The target was an SgcJ/EcaC family oxidoreductase from Bacteroidota.

Target sequence: MSTHKLTLCLFLVFVSFSSFAQGGSQAIERDKTAIDSQVNRMVSDWNTHEFKNMDAYVTEDVDWVNIVGMWWKGKAEVKSSHQTGFDYFFKGVPFTRKSLDIRFLTSDVAIAHLVCHVGSLFPPDGIDRVTNRTPETDNLLTLVYVKKNGTWLLSSGQNTLIDPRATKLPTTH

Starting nanobody, numbered sequentially along its chain: QVQLVESGGGLVQAGGSLRLSCAASGFSFGFLMMAWYRQAPGKEREWVAAIIVINDDTKYADSVKGRFTISRDNAKNTVYLQMNSLKPEDTAVYYCYVFSYKQYWGQGTQVTVSA

Predicted complex (target, then binder):
């Protein structure tokens, strides 16, 4: 009788610890999945070259630093400026996710690093004239997500070119 | 007040050389593309040469390839067009162009190549 009660108590303690650890891991995975989905919405708009869906994935006060250091502040400017660039210089250019890394600063704040492949450009207007084809590139973006009313939204983004010369630096061997 | 200011145009004999300069000022951001265009009397403005600033890639129209060289000086925020082996058909107003999510044009500088 005594040994059976002690064994049951030990079993319940282990089950409780396992369920608690599993619940915490599931919450993190749900948040990562939600952020991943919002990144996909943004990349989908880049590939359709239409930014009508931006209201669904950014905060009202979102800001963006583009590849050349222009700082766009607020959703209206971020939306219209992306639309302008994608109607002209980036017209017809495909974008492919290569990797996404997400880390949490708090339960409601995350940093994502997105590596995105950018297809060949056809400057200045996106029309392929053969002689104006440029090499494809990879870009590294820093993206700050905030959770508002249960929804993860982009609060800040910065786009940076990955320079192949820098990624080929000698190892420290 | 952003500005593009061209210089270096003028009159030159066929076979000669000119160097155009375009100084960019008042920009608080970098450029995606710097280029030269030209317009001969009664003709459409045509592209001549470009630098894609992100990767320093240079492109040339077939009519100038091997004769013209585009370059830039980042410290001075200046783009150059070295024009060698000039021909009468190179006679035009040459315009500096910069793209960074908007188009920016200089005032133009006249290049005249006499036979």
């Amino acid at each position: 009788m005594s040994t059976h009660k002690l064994t049951l108590c030990l079993f319940l303690v282990f089950v409780s610890f396992s369920s608690f650890a599993q619940g915490g891991s599931q919450a993190i995975e749900r948040d990562k999945t939600a952020i991943d989905s919002q990144v996909n919405r943004m990349v989908s708009d880049w590939n359709t070259h239409e930014f009508k869906n931006m209201d669904a994935y950014v905060t009202e006060d979102v800001d963006w630093v583009n590849i050349v250091g222009m700082w766009w502040k607020g959703k209206a400017e971020v939306k219209s400026s992306h639309q302008t660039g994608f109607d002209y210089f980036f017209k017809g250019v495909p974008f492919t996710r290569k990797s996404l890394d997400i880390r949490f600063l708090t339960s409601d704040v995350a940093i994502a690093h997105l590596v995105c492949h950018v297809g060949s450009l056809f400057p200045p207007d996106g029309i392929d004239r053969v002689t104006n084809r440029t090499p494809e590139t990879d870009n590294l973006l820093t993206l700050v997500y905030v959770k508002k009313n249960g929804t993860w939204l982009l609060s800040s983004g910065q786009n940076t070119l990955i320079d192949p010369r820098a990624t080929k630096l000698p190892t420290t061997h | 007040q952003v500005q593009l200011v061209e210089s270096g145009g003028g009159l030159v004999q066929a076979g000669g050389s000119l160097r155009l300069s375009c100084a960019a000022s008042g920009f608080s951001f970098g450029f995606l593309m710097m280029a030269w265009y030209r317009q001969a009397p009664g003709k459409e403005r045509e592209w001549v040469a470009a630098i894609i600033v992100i990767n320093d890639d240079t492109k040339y129209a077939d009519s100038v390839k091997g004769r013209f060289t585009i370059s830039r000086d980042n410290a001075k925020n200046t783009v150059y067009l070295q024009m060698n082996s000039l021909k009468p058909e190179d006679t035009a107003v040459y315009y500096c162009y910069v793209f960074s999510y908007k188009q920016y044009w200089g005032q133009g500088t006249q290049v005249t190549v006499s036979a």

All structures here were computed, and every verdict on binding was derived from those predictions rather than measured.

Once Leu32→Tyr in CDR1 and Phe99→Ile and Gln103→Tyr in CDR3 were in the sequence, predicted affinity was far lower. Leu32 had rested against target Val68 and Phe89, Phe99 against target Tyr88 and Phe89, and Gln103 had only grazed Tyr88. The mutant could not be placed reliably on the target, and no single substitution could be blamed. The starting design remained the current lead.

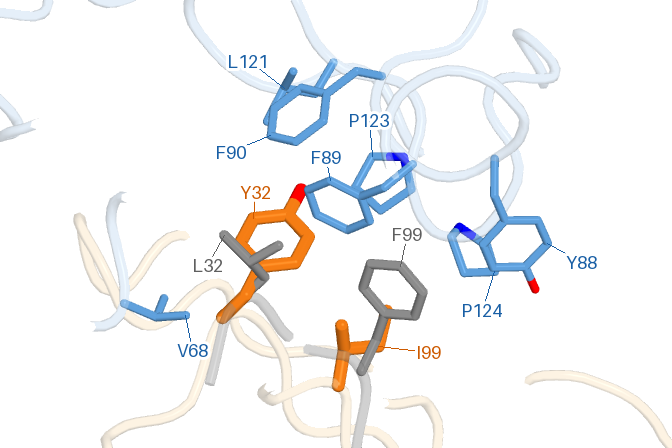
Leu32→Tyr and Phe99→Ile, overlaid on the earlier pose near target Val68, Tyr88 and Phe89, with old side chains gray, new ones orange and target residues blue. In every panel, a dashed line is a polar contact in that particular model; the text counts only contacts that most of the models share.

With Phe99→Leu alone, predicted binding improved, and this mutant became the current lead. Leucine kept the contacts with target Tyr88 and Phe89, but the nanobody shifted. Framework Tyr37 and Trp47 reached target Pro124, and Trp47 also met Arg129. Lost were the backbone hydrogen bond from Gly30 to target Val68 and the packing of Tyr97 on target Pro124 and Tyr101 on target Asn66. A smaller hydrophobic side chain may have let the framework settle against the target's proline-bearing loop.

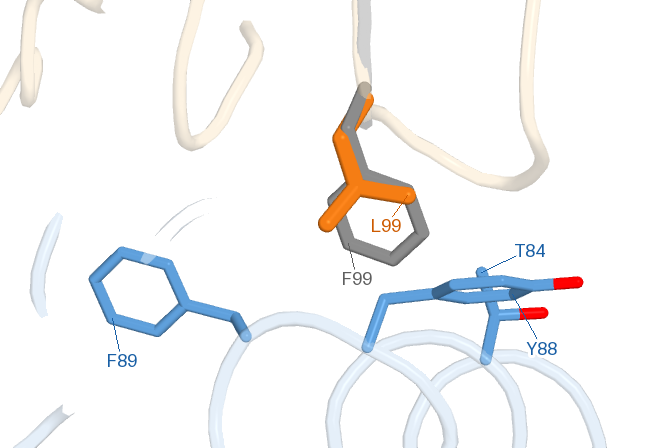
Phe99→Leu near target Thr84, Tyr88 and Phe89, with the old binder laid onto the new pose.

The takeaway for Phe29→Tyr in CDR1 was that modelled binding deteriorated sharply. Phe29 had no consistent contact with the target in the current lead, and the mutant had no dependable pose. The contacts did not explain why an added hydroxyl cost so much.

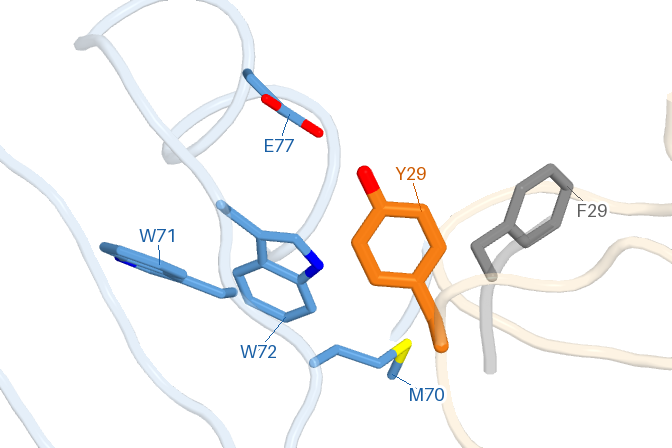
Phe29→Tyr near target Met70, Trp71, Trp72 and Glu77.

Met33→Ser, also in CDR1, was predicted to weaken binding greatly. Methionine had spanned target Phe89, Pro123 and Pro124, and with serine no convincing complex emerged. In this background the interface may have depended on that long, nonpolar side chain.

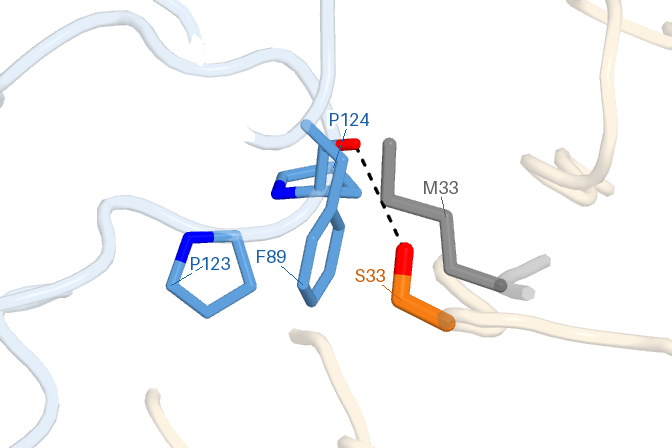
Met33→Ser near target Phe89, Pro123 and Pro124.

Gly30→Leu in CDR1 could be called neutral for predicted binding. Glycine had only brushed target Met70, whereas leucine packed against target Val68. Ala35 also gained target Pro124, while Tyr101 lost target Glu77. The added hydrophobic contact brought no net benefit, and Gly30 stayed.

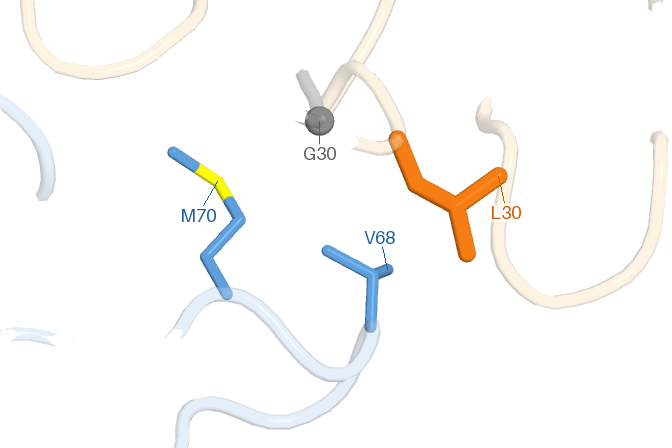
Gly30→Leu near target Val68 and Met70.

Once Leu32→Tyr was combined with Ile54→Asn and Lys59→Leu in CDR2, affinity was expected to be lower. Tyr32 kept target Val68 and Phe89, added Met70 and Gly85, and formed a hydrogen bond to Asn66. However, Asn54 retained only Val68 of the hydrophobic patch that isoleucine had covered, target Ile67, Val68 and Leu161. Leu59 packed on target Pro123 and Asn132 but gave up lysine's contact with Thr134 and its hydrogen bond to the Arg133 backbone. Tyr101 again lost target Glu77. The CDR2 losses plausibly outweighed the gains, although the substitutions were not separated.

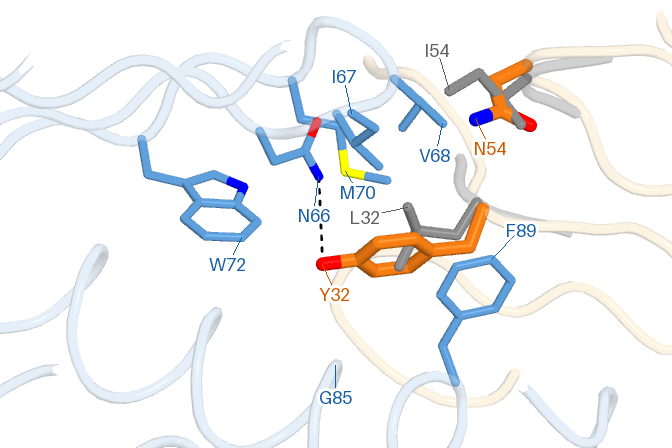
Leu32→Tyr and Ile54→Asn near target Asn66, Ile67, Val68, Met70 and Phe89.

As for Leu99→Gln, predicted binding suffered badly. Leucine had lain against target Tyr88 and Phe89, and the glutamine mutant found no reliable placement. A polar amide was probably a poor partner for those aromatic rings.

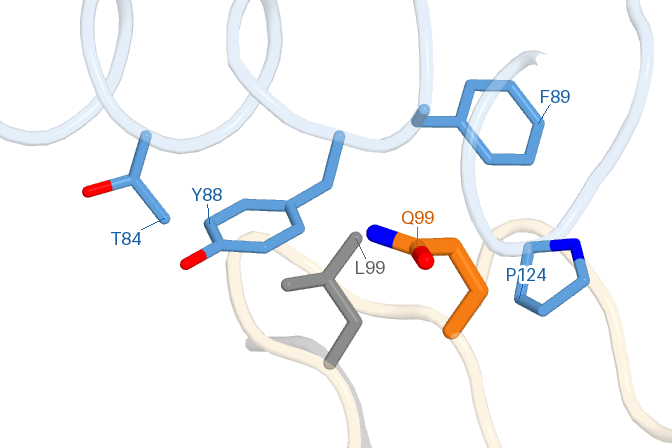
Leu99→Gln near target Thr84, Tyr88, Phe89 and Pro124.

For Tyr101→Asn in CDR3, the upshot was that computed binding improved, making this the current lead. Tyrosine had packed on target Met70, Trp72 and Glu77. Asparagine gave up those contacts but kept the backbone hydrogen bond to target Thr84, and the binder's Phe29 now reached Trp72. Vacating this patch may have allowed CDR1 to occupy it.

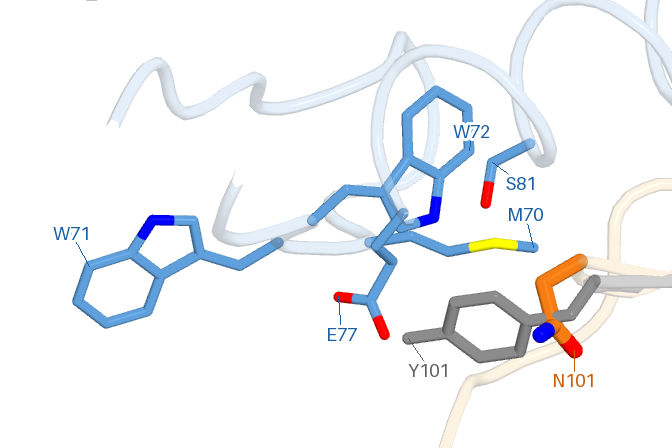
Tyr101→Asn near target Met70, Trp72, Glu77 and Ser81.

Together, Phe29→Tyr, Met33→Ser and Gln103→Arg were predicted to strengthen binding, and all were carried into the current lead. Phe29 by now lay on target Met70, Trp72 and Glu77. Tyrosine preserved that packing and added hydrogen bonds to Glu77 and the backbone of target Trp71. Ser33 kept target Phe89 and Pro124 but released Pro123, while Ala35 and Ala50 closed on Pro124 and Tyr37 formed a hydrogen bond to target Asp125. Arg103 still packed on target Tyr88, without glutamine's hydrogen bond.

The substitutions at 29 and 33 had each been very costly alone in the earlier lead. Perhaps the hydroxyl helped only once the ring was seated, and serine made room for the target loop to approach. No single substitution could be given the credit.

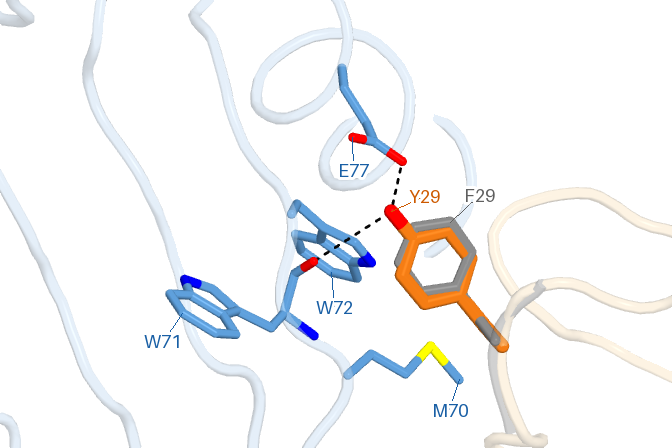
Phe29→Tyr near target Met70, Trp71, Trp72 and Glu77.

The CDR3 combination of Leu99→Ile, Asn101→Phe and Arg103→Gln counted as neutral for predicted binding and was not kept. Ile99 held target Tyr88 and Phe89, Phe101 kept the backbone bond to target Thr84 while touching Ser81, and Gln103 restored a hydrogen bond to Tyr88. Against this, Ile52 lost target Phe89 and Tyr97 lost its hydrogen bond to the target Pro124 backbone. Gains and losses appeared to cancel.

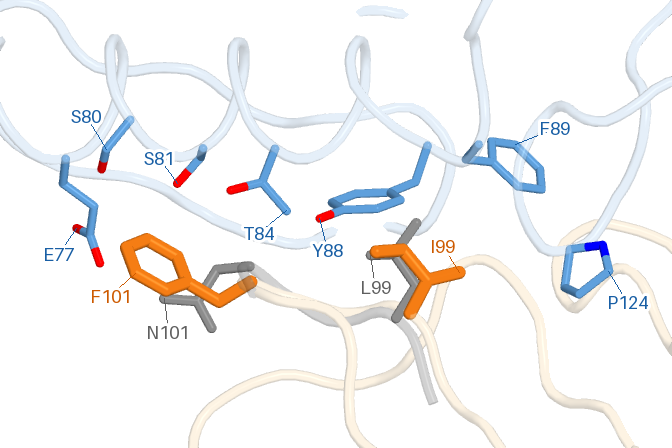
Leu99→Ile and Asn101→Phe near target Ser81, Thr84, Tyr88 and Phe89.

Once Lys102→His was introduced in CDR3, predicted affinity was essentially unchanged. Both side chains only skimmed target Thr84, suggesting a peripheral position. Lysine was retained.

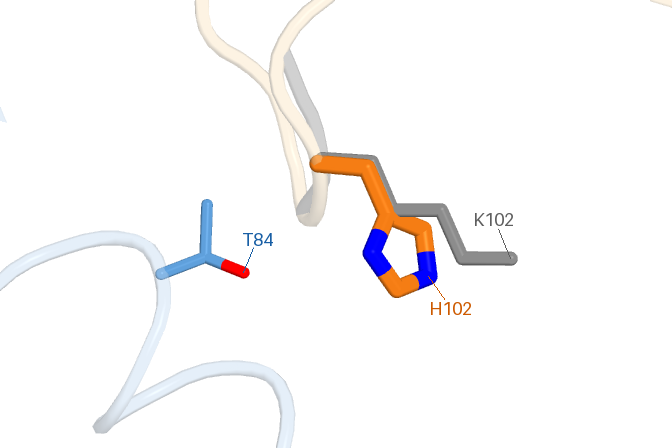
Lys102→His near target Thr84.

In the case of Ala35→Phe in CDR1, modelled binding suffered. The ring added target Pro123 to alanine's contact with Pro124, and Tyr29 gained packing on target Trp71. Yet Ala50 lost Pro124, and the hydrogen bonds from Tyr37 to target Asp125 and from Tyr97 to the Pro124 backbone disappeared. The larger side chain probably propped the target loop away from its other partners.

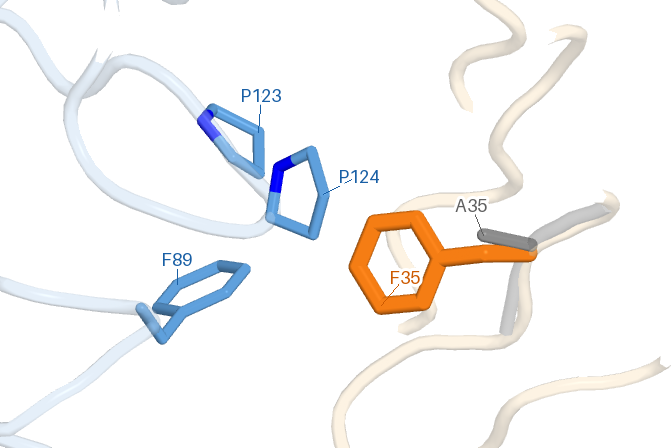
Ala35→Phe near target Phe89, Pro123 and Pro124.

The verdict on Phe31→Ile in CDR1 was that predicted binding deteriorated. Neither side chain made more than glancing contact with target Val68 and Met70, but Ser33 lost target Phe89. Direct contacts explained little, and phenylalanine may instead have supported the shape of CDR1.

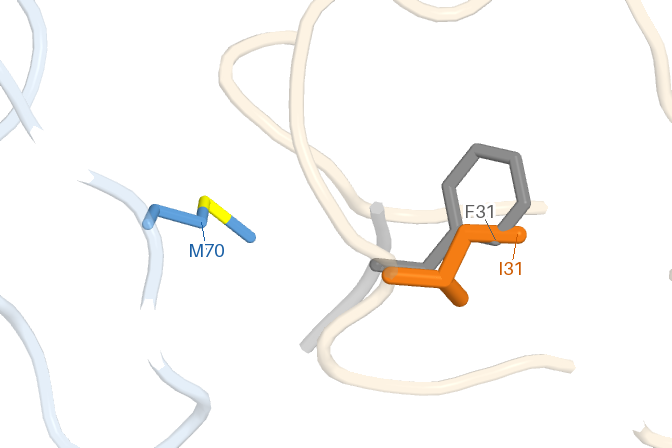
Phe31→Ile near target Met70.

Leu32→Val was predicted to leave binding about the same. The shorter side chain kept target Phe89 and no longer reached Val68, so the latter contact seemed dispensable here. The current lead kept leucine.

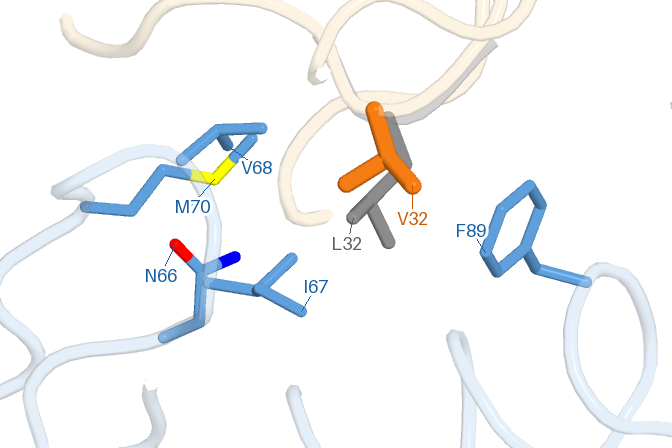
Leu32→Val near target Val68, Met70 and Phe89.

Asn101→Glu could be described as neutral for computed binding, and it was not adopted. The hydrogen bond to target Thr84 persisted, as expected for an interaction made through the binder's backbone, and the carboxylate found no new partner.

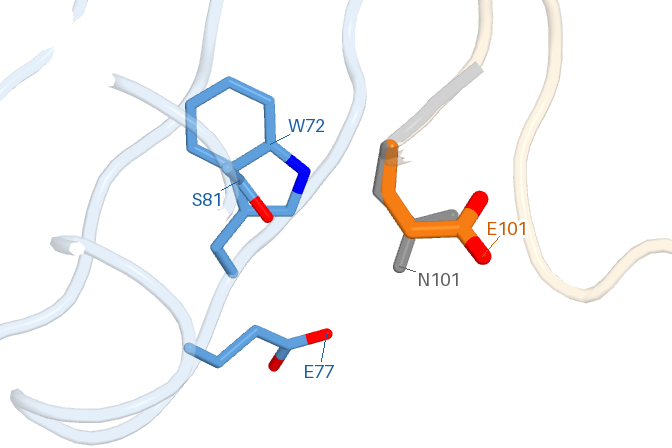
Asn101→Glu near target Trp72, Glu77 and Ser81.

With Leu99→Arg in place, predicted affinity was lower. Arginine left target Tyr88 and Phe89 to pack on Thr84 and hydrogen-bond to its backbone. Ile52 exchanged target Phe89 for Thr134, and Tyr29 lost its packing on target Glu77. The new polar bond apparently could not replace hydrophobic cover on the aromatic pair.

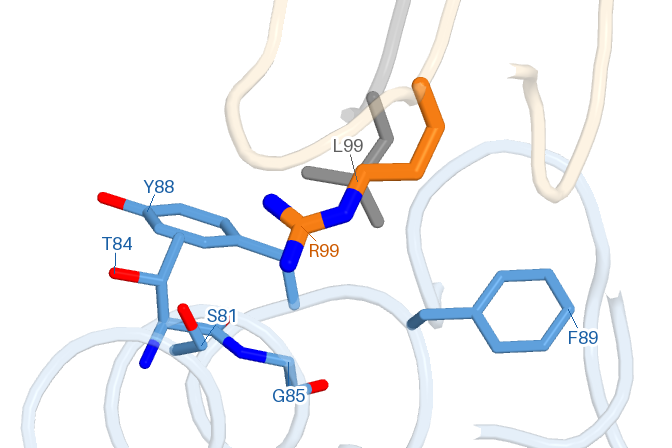
Leu99→Arg near target Thr84, Tyr88 and Phe89.

When it came to Tyr29→Trp, Ile52→Asn in CDR2 and Asn101→Arg, modelled binding suffered severely. Trp29 kept only target Met70, losing the packing on Trp72 and Glu77 and both of tyrosine's hydrogen bonds. Ile52 had bridged target Phe89 and Pro123, whereas asparagine made no lasting contact. Arg101 formed a salt bridge with target Glu77 but lost the backbone bond to Thr84. That charge pair evidently did not offset the combined losses, whose individual shares remained unknown.

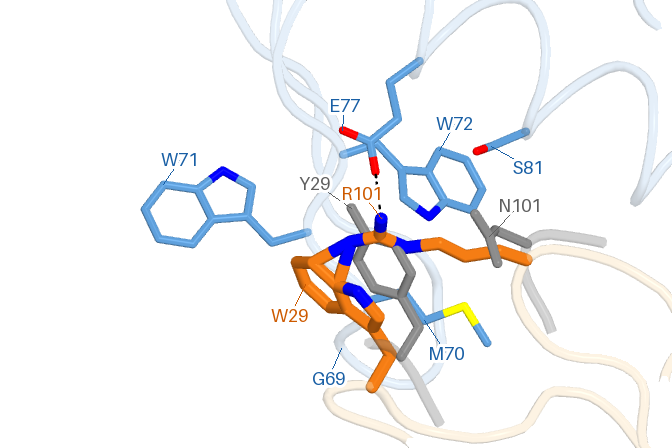
Tyr29→Trp and Asn101→Arg near target Met70, Trp71, Trp72 and Glu77.

The takeaway for Leu32→Tyr on its own was that predicted binding held steady. Tyrosine kept target Phe89, traded Val68 for Asn66, Ile67, Met70 and Gly85, and formed a hydrogen bond to Asn66. Meanwhile Tyr29 lost its packing on target Glu77 and Ser33 lost Phe89. The broader footprint seemed to come at its neighbors' expense, and leucine stayed.

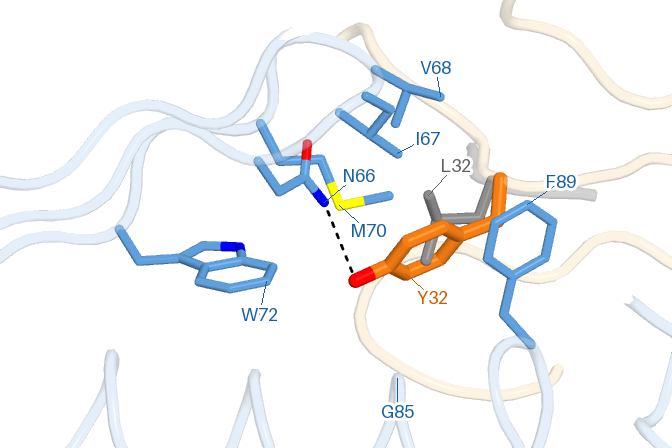
Leu32→Tyr near target Asn66, Ile67, Val68, Met70, Gly85 and Phe89.

The best design overall carried Phe29→Tyr, Met33→Ser, Phe99→Leu, Tyr101→Asn and Gln103→Arg. It had a confidently modelled interface and was predicted to bind far better than the starting nanobody.

Final sequence: QVQLVESGGGLVQAGGSLRLSCAASGFSYGFLSMAWYRQAPGKEREWVAAIIVINDDTKYADSVKGRFTISRDNAKNTVYLQMNSLKPEDTAVYYCYVLSNKRYWGQGTQVTVSA

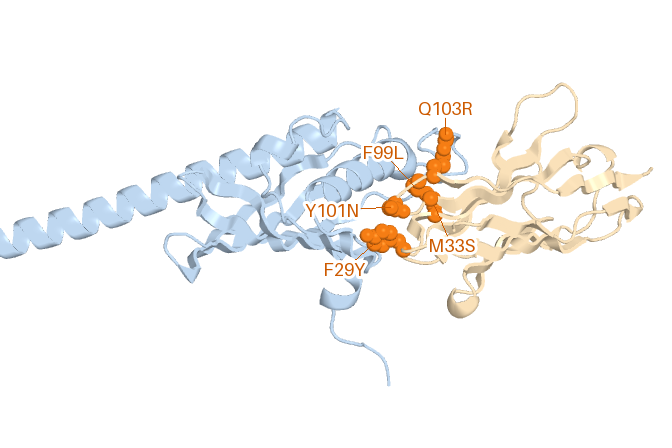
The whole final complex, with the target pale blue, the binder pale orange and side chains that differ from the start as orange spheres.

Against this target, the predictions favored hydrophobic cover for its helical Tyr88 and Phe89. Leucine at binder position 99 served better than phenylalanine, and isoleucine was tolerated in one combination. Leu32, Ile52 and Ile54 extended that cover across target Phe89, Ile67, Val68 and Pro123, with position 32 also accepting valine or tyrosine. The target's Pro123–Asp125 loop was best received by small side chains at binder positions 33, 35 and 50, flanked by Trp47 and the hydrogen-bonding Tyr37 and Tyr97, while Lys59 bonded to the target Arg133 backbone. At target Met70, Trp72 and Glu77, the models favored Tyr29, whose ring could pack while its hydroxyl offered hydrogen bonds. Both Tyr29 and Ser33 succeeded only together, alongside Asn101 and Arg103. Position 101 mainly needed to preserve its backbone bond to target Thr84, and position 102 appeared permissive.

The predictions argued against polar or charged side chains at 99, bulk at 35 and replacing Phe31 with isoleucine. Less certainly, since these appeared only in combinations, they disfavored asparagine at 52 or 54, leucine at 59, tryptophan at 29 and arginine at 101. New contacts tended to bring no predicted gain when they displaced those of neighboring residues.